User: The target is a Pvc16 N-terminal domain-containing protein from Bacteroidales: MIRKILTYYAGRLDEYLGRTHRQPEGLAMVGLIGTAAEETPNKLVVSLVNLEKEATGDSVYMRSTSGNYAGTLAPLLLNMHIMLAAVYESKRYADSLSVLSDTLEFIQSMPRFETEGHRYTVELVPMSTMDLHNIWTTMGGQYHPSVICKVRGLVIDSGTLVSGSTAAQGNEVSV

The starting design is a 72-residue minibinder: SKSEELMARFAEYLAGRAREIAQSPDGGKFTDAARRKIINEFMKFFEEADDEDDDRLLRMLMAAFAKLEANN

Predicted complex (target, then binder):
Amino acid sequence: MIRKILTYYAGRLDEYLGRTHRQPEGLAMVGLIGTAAEETPNKLVVSLVNLEKEATGDSVYMRSTSGNYAGTLAPLLLNMHIMLAAVYESKRYADSLSVLSDTLEFIQSMPRFETEGHRYTVELVPMSTMDLHNIWTTMGGQYHPSVICKVRGLVIDSGTLVSGSTAAQGNEVSV
Amino acid sequence: SKSEELMARFAEYLAGRAREIAQSPDGGKFTDAARRKIINEFMKFFEEADDEDDDRLLRMLMAAFAKLEANN
Repeated sequence: MIRKILTYYAGRLDEYLGRTHRQPEGLAMVGLIGTAAEETPNKLVVSLVNLEKEATGDSVYMRSTSGNYAGTLAPLLLNMHIMLAAVYESKRYADSLSVLSDTLEFIQSMPRFETEGHRYTVELVPMSTMDLHNIWTTMGGQYHPSVICKVRGLVIDSGTLVSGSTAAQGNEVSV
Repeated sequence: SKSEELMARFAEYLAGRAREIAQSPDGGKFTDAARRKIINEFMKFFEEADDEDDDRLLRMLMAAFAKLEANN
């Protein structure tokens, strides 16, 4: 799930940047930041920096149309914080700012997206200078021009619980 | 199997980090810095994994966070 979301978003961003900069593909990627990135890719890097649990409602239990949720656990709702970092060589600093500016335009132009039948939202997260510094310090390495976004709409549905399986529901109609 | 070995390695990593945090001078607090390091390592396991293992790895991570956060 997370892999597919990040890959999709980075791919759409790469397409956007490619059109704007009239450059071969490969202007954006999913990757690690900080010490894990020994080479400077000269690209916009999409990286996961936090996952947090959202409060879940229990109302889904009786509204399941599949019946697979009868006796299942409530789904896990997650928010994902991603860093969009223009990781460029210092001699290309002006290029990094240009790419980040276009990335901000992209974020504004696609505040929602859908992949594999699931909808997601993306929004900029206001970050203090101190908070952004702390993220880069924890990851190690040199600071690069970057922003943080929150991705909403992640749902982890277990669907793997035994009780209330499709077979059991097909033979028994209970309230 | 390759999948079960990956899960065992990640479980062992999470257990090791929990022990290090519990023994740290800051009294076993689960700090934002510790969280970010665990997420960074999770991404390495995630990059190694097949798509079918993604949800298992994610559930393991979130369970570990819930346990570590309960200690705060």

Where do they meet?

Expert: The binder's second and third helices lie against target strand residues L48 to L51, L76, L78 and I156, and helical residues I2, R3, I135, T138 and M139. All structures and effects here are computed predictions, with nothing measured in a lab.

User: The first round is R36L, in binder helix 2, where arginine rests against target I135 and T138. What happens?

Expert: The predicted effect is positive, and R36L enters the baseline. Leucine keeps those contacts and adds target V49 and M139, while binder K37 reaches T138. This largely nonpolar patch probably suits a hydrocarbon better than a charge.

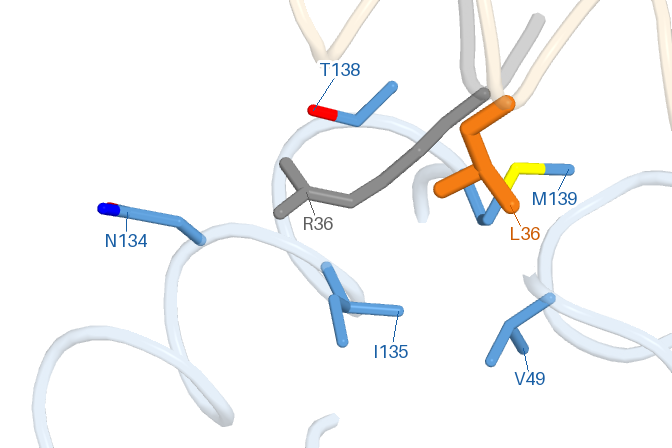
R36L near target V49, I135, T138 and M139, with the old side chain gray, the new one orange and target residues blue. In every panel, a dashed line is a polar contact in that particular model; some don't hold up in repeat predictions, and the text doesn't count them.

User: What about R59M in helix 3? The arginine touches target I156 and hydrogen-bonds to the backbone of I156 and D157.

Expert: The prediction hardly moves, so the baseline keeps R59. Methionine still touches I156 without the hydrogen bonds, suggesting they contribute little.

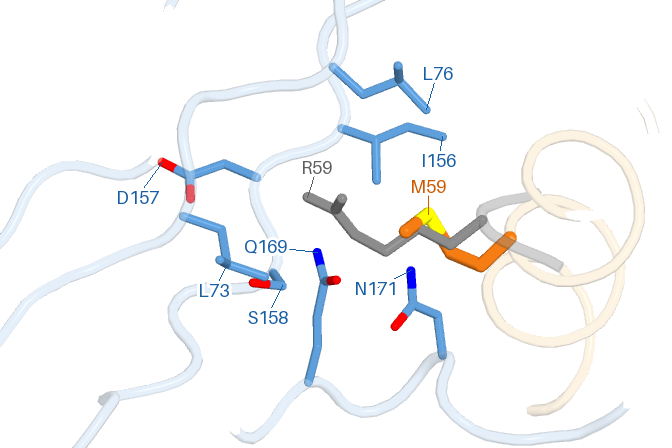
R59M beside target L76, I156, D157 and S158.

User: Binder F42, in helix 2, leans on target L48. How does F42L fare?

Expert: About the same, and F42 stays. Leucine only grazes target L51, and binder F46 stops packing against target R3. A smaller hydrophobic residue seems tolerable here.

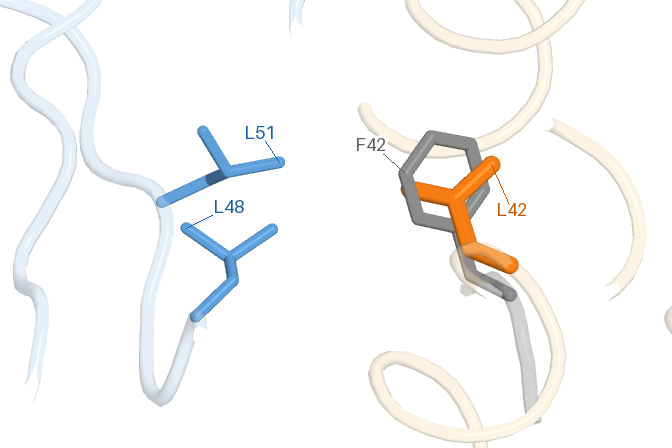
F42L with target L48 and L51.

User: And I39N? That helix 2 isoleucine lies across target L48, V49 and N50.

Expert: The predicted effect is strongly negative, so I39 remains. The variant cannot be placed confidently on the target. Polar asparagine probably removes important hydrophobic packing against the strand.

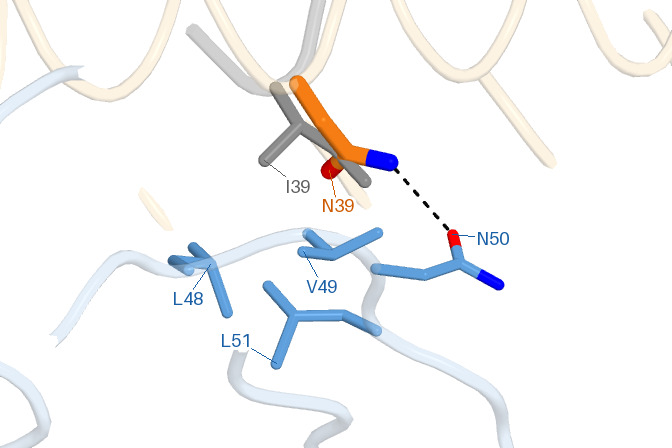
I39N alongside target L48, V49, N50 and L51.

User: F46, also in helix 2, contacts target I2 and R3, and its backbone hydrogen-bonds to R3. What does F46V do?

Expert: It has a large positive predicted effect and joins the baseline. Valine keeps the hydrogen bond but gives up the ring's packing, while binder M43 gains target I2 and binder D51 gains packing on target K4. The smaller side chain may let its neighbors settle closer.

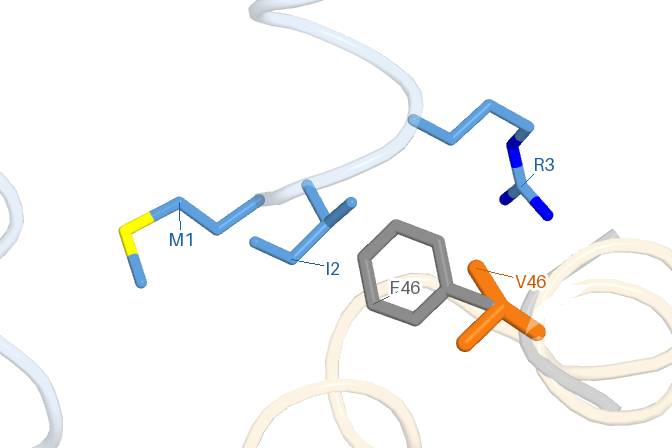
F46V next to target M1, I2 and R3.

User: Binder R59 now touches target L76 and I156, with a hydrogen bond to the I156 backbone. What about R59Y?

Expert: The predicted effect is neutral, and the baseline stands. Tyrosine lies against target I156 and S158. With methionine also tolerated, this position appears to accept varied large side chains.

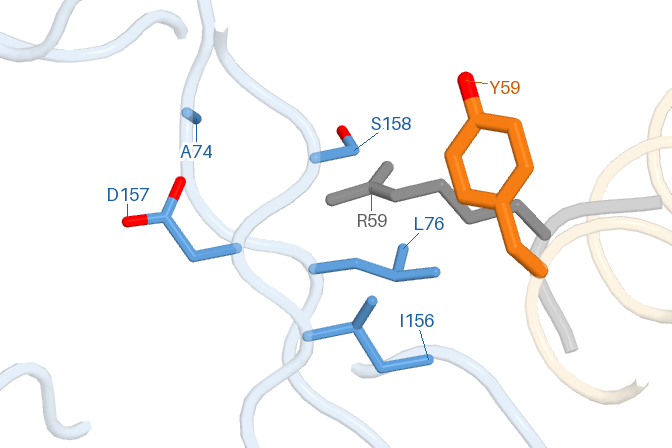
R59Y near target L76, I156, D157 and S158.

User: The next round is V46E, replacing the valine whose backbone bonds to target R3. How does it compare?

Expert: The predicted effect is negative, so V46 is retained. Glutamate touches target I2 and R3 and hydrogen-bonds to their backbone, and binder E47 gains a salt bridge to R3. However, binder K37, F42 and A49 lose their respective contacts with target T138, L48 and R3. Accommodating the charge may shift the wider interface.

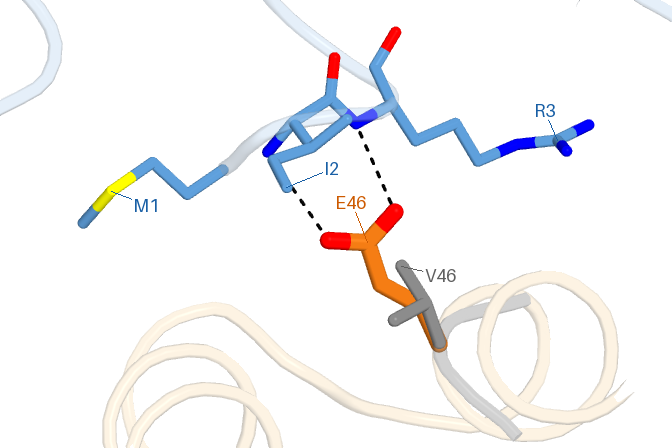
V46E with target M1, I2 and R3.

User: In helix 2, R35 hydrogen-bonds to target N50 and the L51 backbone. What follows from R35F?

Expert: A sharply negative predicted effect, which leaves R35 in place. No reliable arrangement of the complex emerges. A phenyl ring cannot donate those hydrogen bonds, which probably help align the binder on the strand.

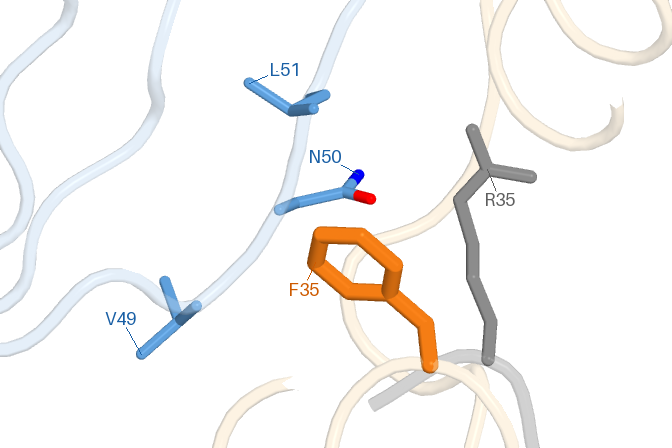
R35F beside target V49, N50 and L51.

User: L58, in helix 3, nestles among target I2, L78 and I156. What about L58F?

Expert: This edit is strongly negative in the prediction, and L58 stays. Phenylalanine keeps those partners and adds target L51, but binder M43 loses I2 and binder M62 loses L78. The ring may be too bulky, displacing its neighbors even as it touches more itself.

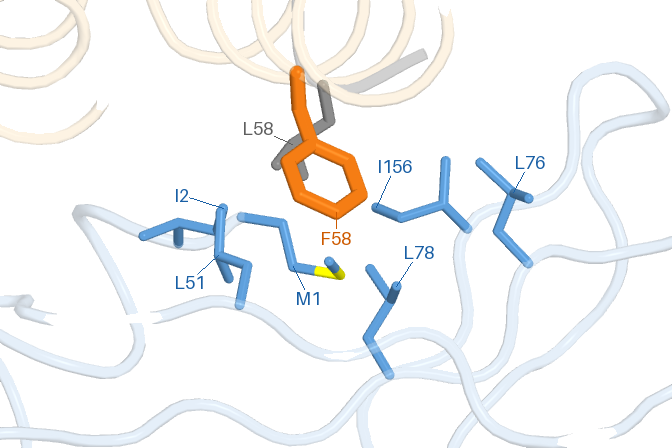
L58F among target I2, L51, L78 and I156.

User: Back at binder F42, which rests on target L48, how does F42Q do?

Expert: The predicted effect is heavily negative, so the baseline is unchanged. The binder's placement becomes uncertain. Since leucine is tolerated and glutamine is not, nonpolar character probably matters more than the ring.

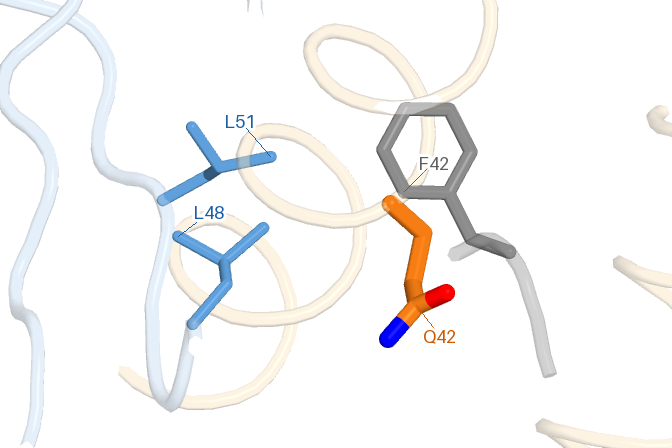
F42Q near target L48 and L51, with the variant laid onto the earlier design's pose.

User: A33, in helix 2, touches target T138. What does A33L bring?

Expert: A negative predicted effect, so alanine is kept. Leucine touches the same T138, and the contacts do not explain the decline.

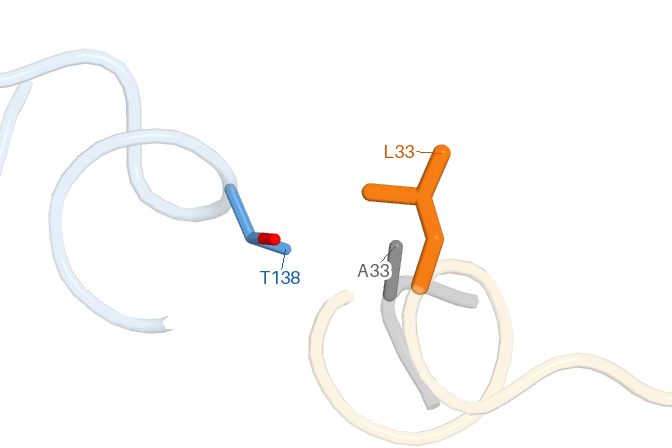
A33L next to target T138.

User: And M62W? The helix 3 methionine sits against target E52, L76 and L78.

Expert: The prediction is essentially level, and M62 remains. Tryptophan keeps those contacts and adds target L51 and K53, while binder D54 and D55 gain packing against target M1. There seems to be room for bulk here, but little reward.

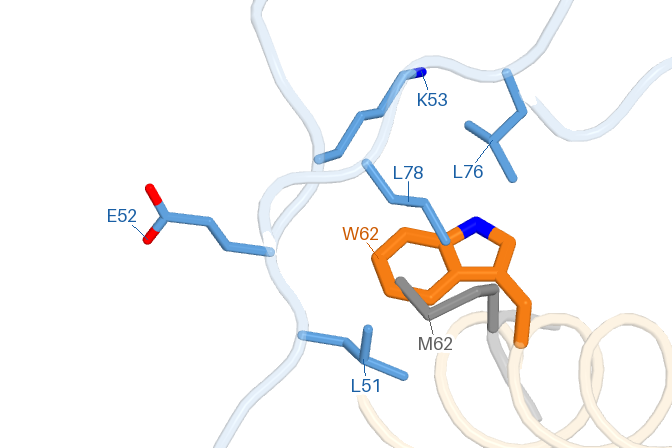
M62W with target L51, E52, K53, L76 and L78.

User: A49, in the loop between binder helices 2 and 3, makes a backbone hydrogen bond to target R3. What happens with A49P?

Expert: The predicted effect is negative, and the edit is dropped. Proline merely brushes R3, binder D51 loses its salt bridge to R3, and binder F42 leaves target L48. D51 gains a bond to the target M1 backbone but approaches the like charge of target E116. Proline's rigidity probably reshapes the loop.

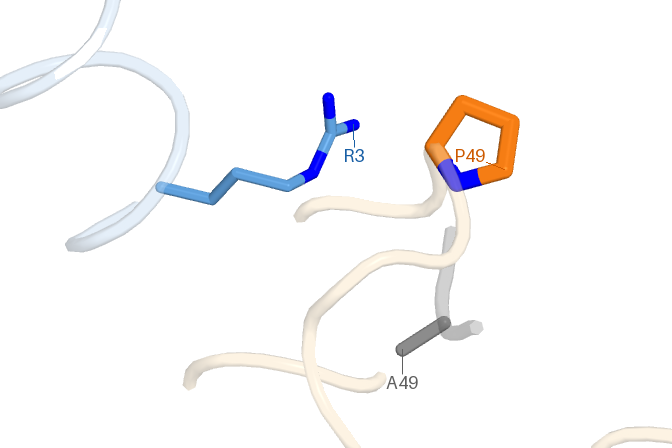
A49P beside target R3, with the old binder laid onto the new pose.

User: What about A49T, starting from that same alanine and its bond to target R3?

Expert: There is no appreciable predicted change, so A49 stays. Threonine preserves the hydrogen bond, suggesting that backbone shape counts for more here than the side chain.

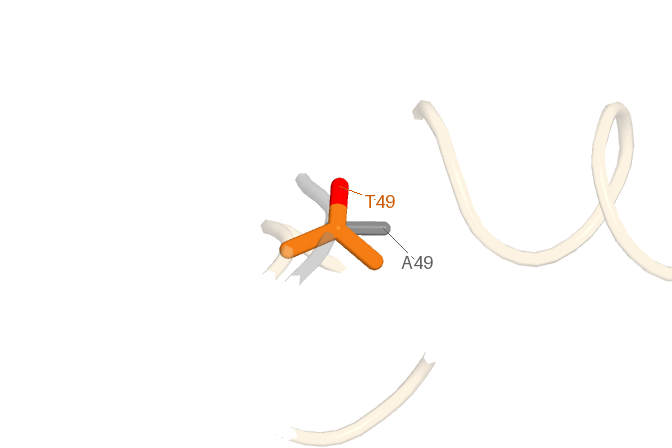
A49T, with no target residue close enough to be drawn.

User: D54, in helix 3, hydrogen-bonds to the backbone of target M1. How does D54F turn out?

Expert: Its predicted effect is severely negative, and the baseline keeps D54. The modelled complex is too uncertain for contacts to be read. A bulky nonpolar ring probably cannot replace a small acid beside the target's positively charged amino-terminal segment.

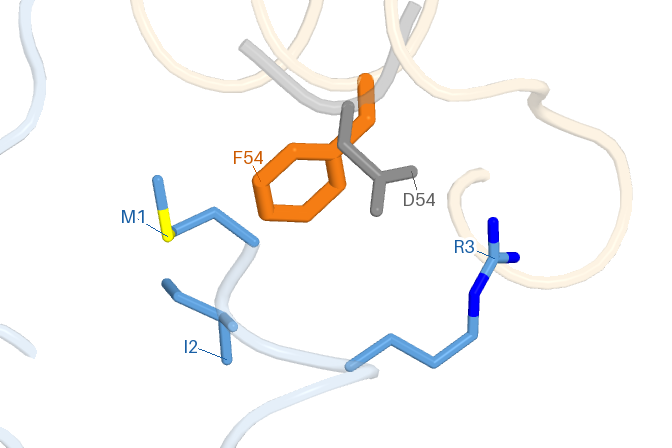
D54F near target M1, I2 and R3.

User: D51, early in helix 3, forms salt bridges with target R3 and K4 and lies against K4. What about D51W?

Expert: This round has a positive predicted effect, and D51W is carried forward. Tryptophan spreads over target R3, K4 and T7. Binder D54 trades its bond to target M1 for packing on R3, and binder M43 loses target I2. Covering the hydrocarbon stems of R3 and K4 may be worth more than the salt bridges, which compete with water.

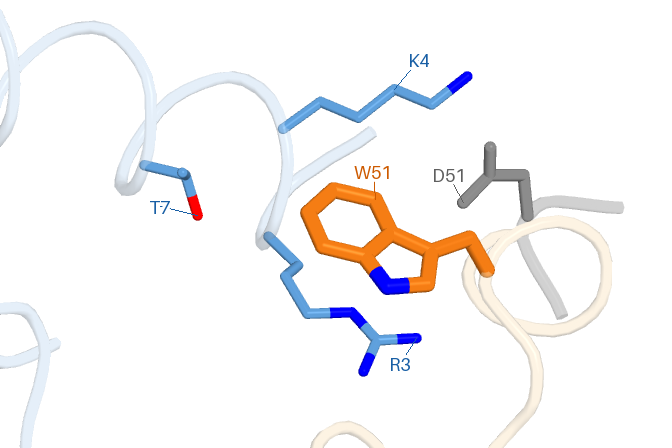
D51W against target R3, K4 and T7.

User: Which design ranks highest overall?

Expert: The one combining R36L, F46V and D51W, which has a confidently predicted interface and ranks far above the start: SKSEELMARFAEYLAGRAREIAQSPDGGKFTDAARLKIINEFMKFVEEADWEDDDRLLRMLMAAFAKLEANN

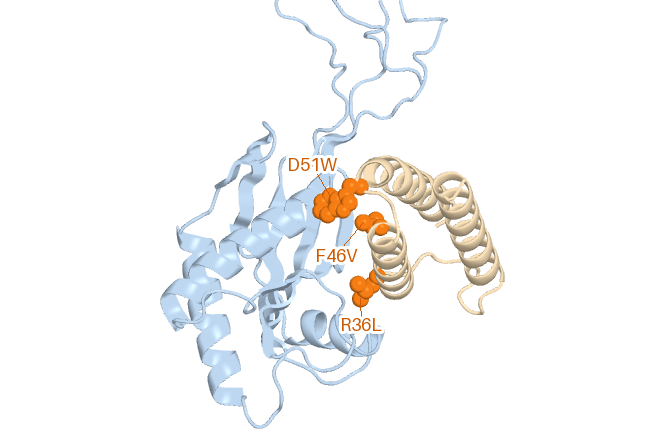
The whole final complex, with the target pale blue, the binder pale orange and side chains that differ from the start as orange spheres.

User: What does this target want from a binder?

Expert: The predictions favor a hydrophobic center. On the binder, that means leucine at 36 against target V49, I135, T138 and M139, isoleucine at 39 and a nonpolar residue at 42 near target L48, and leucine at 58 against target I2 and I156.

Around it, they favor binder R35 bonding to the target L51 backbone, and a cluster surrounding target R3: compact valine at 46, a loop backbone able to hydrogen-bond at 49, a broad aromatic at 51 and aspartate at 54. Binder positions 59 and 62 appear more forgiving.

They disfavor polar replacements at binder 39 and 42, phenylalanine at 35, 46, 54 or 58, glutamate at 46, proline at 49 and leucine at 33. Extra contacts alone do not ensure better predicted binding, so each side chain is best judged together with what its neighbors gain or lose.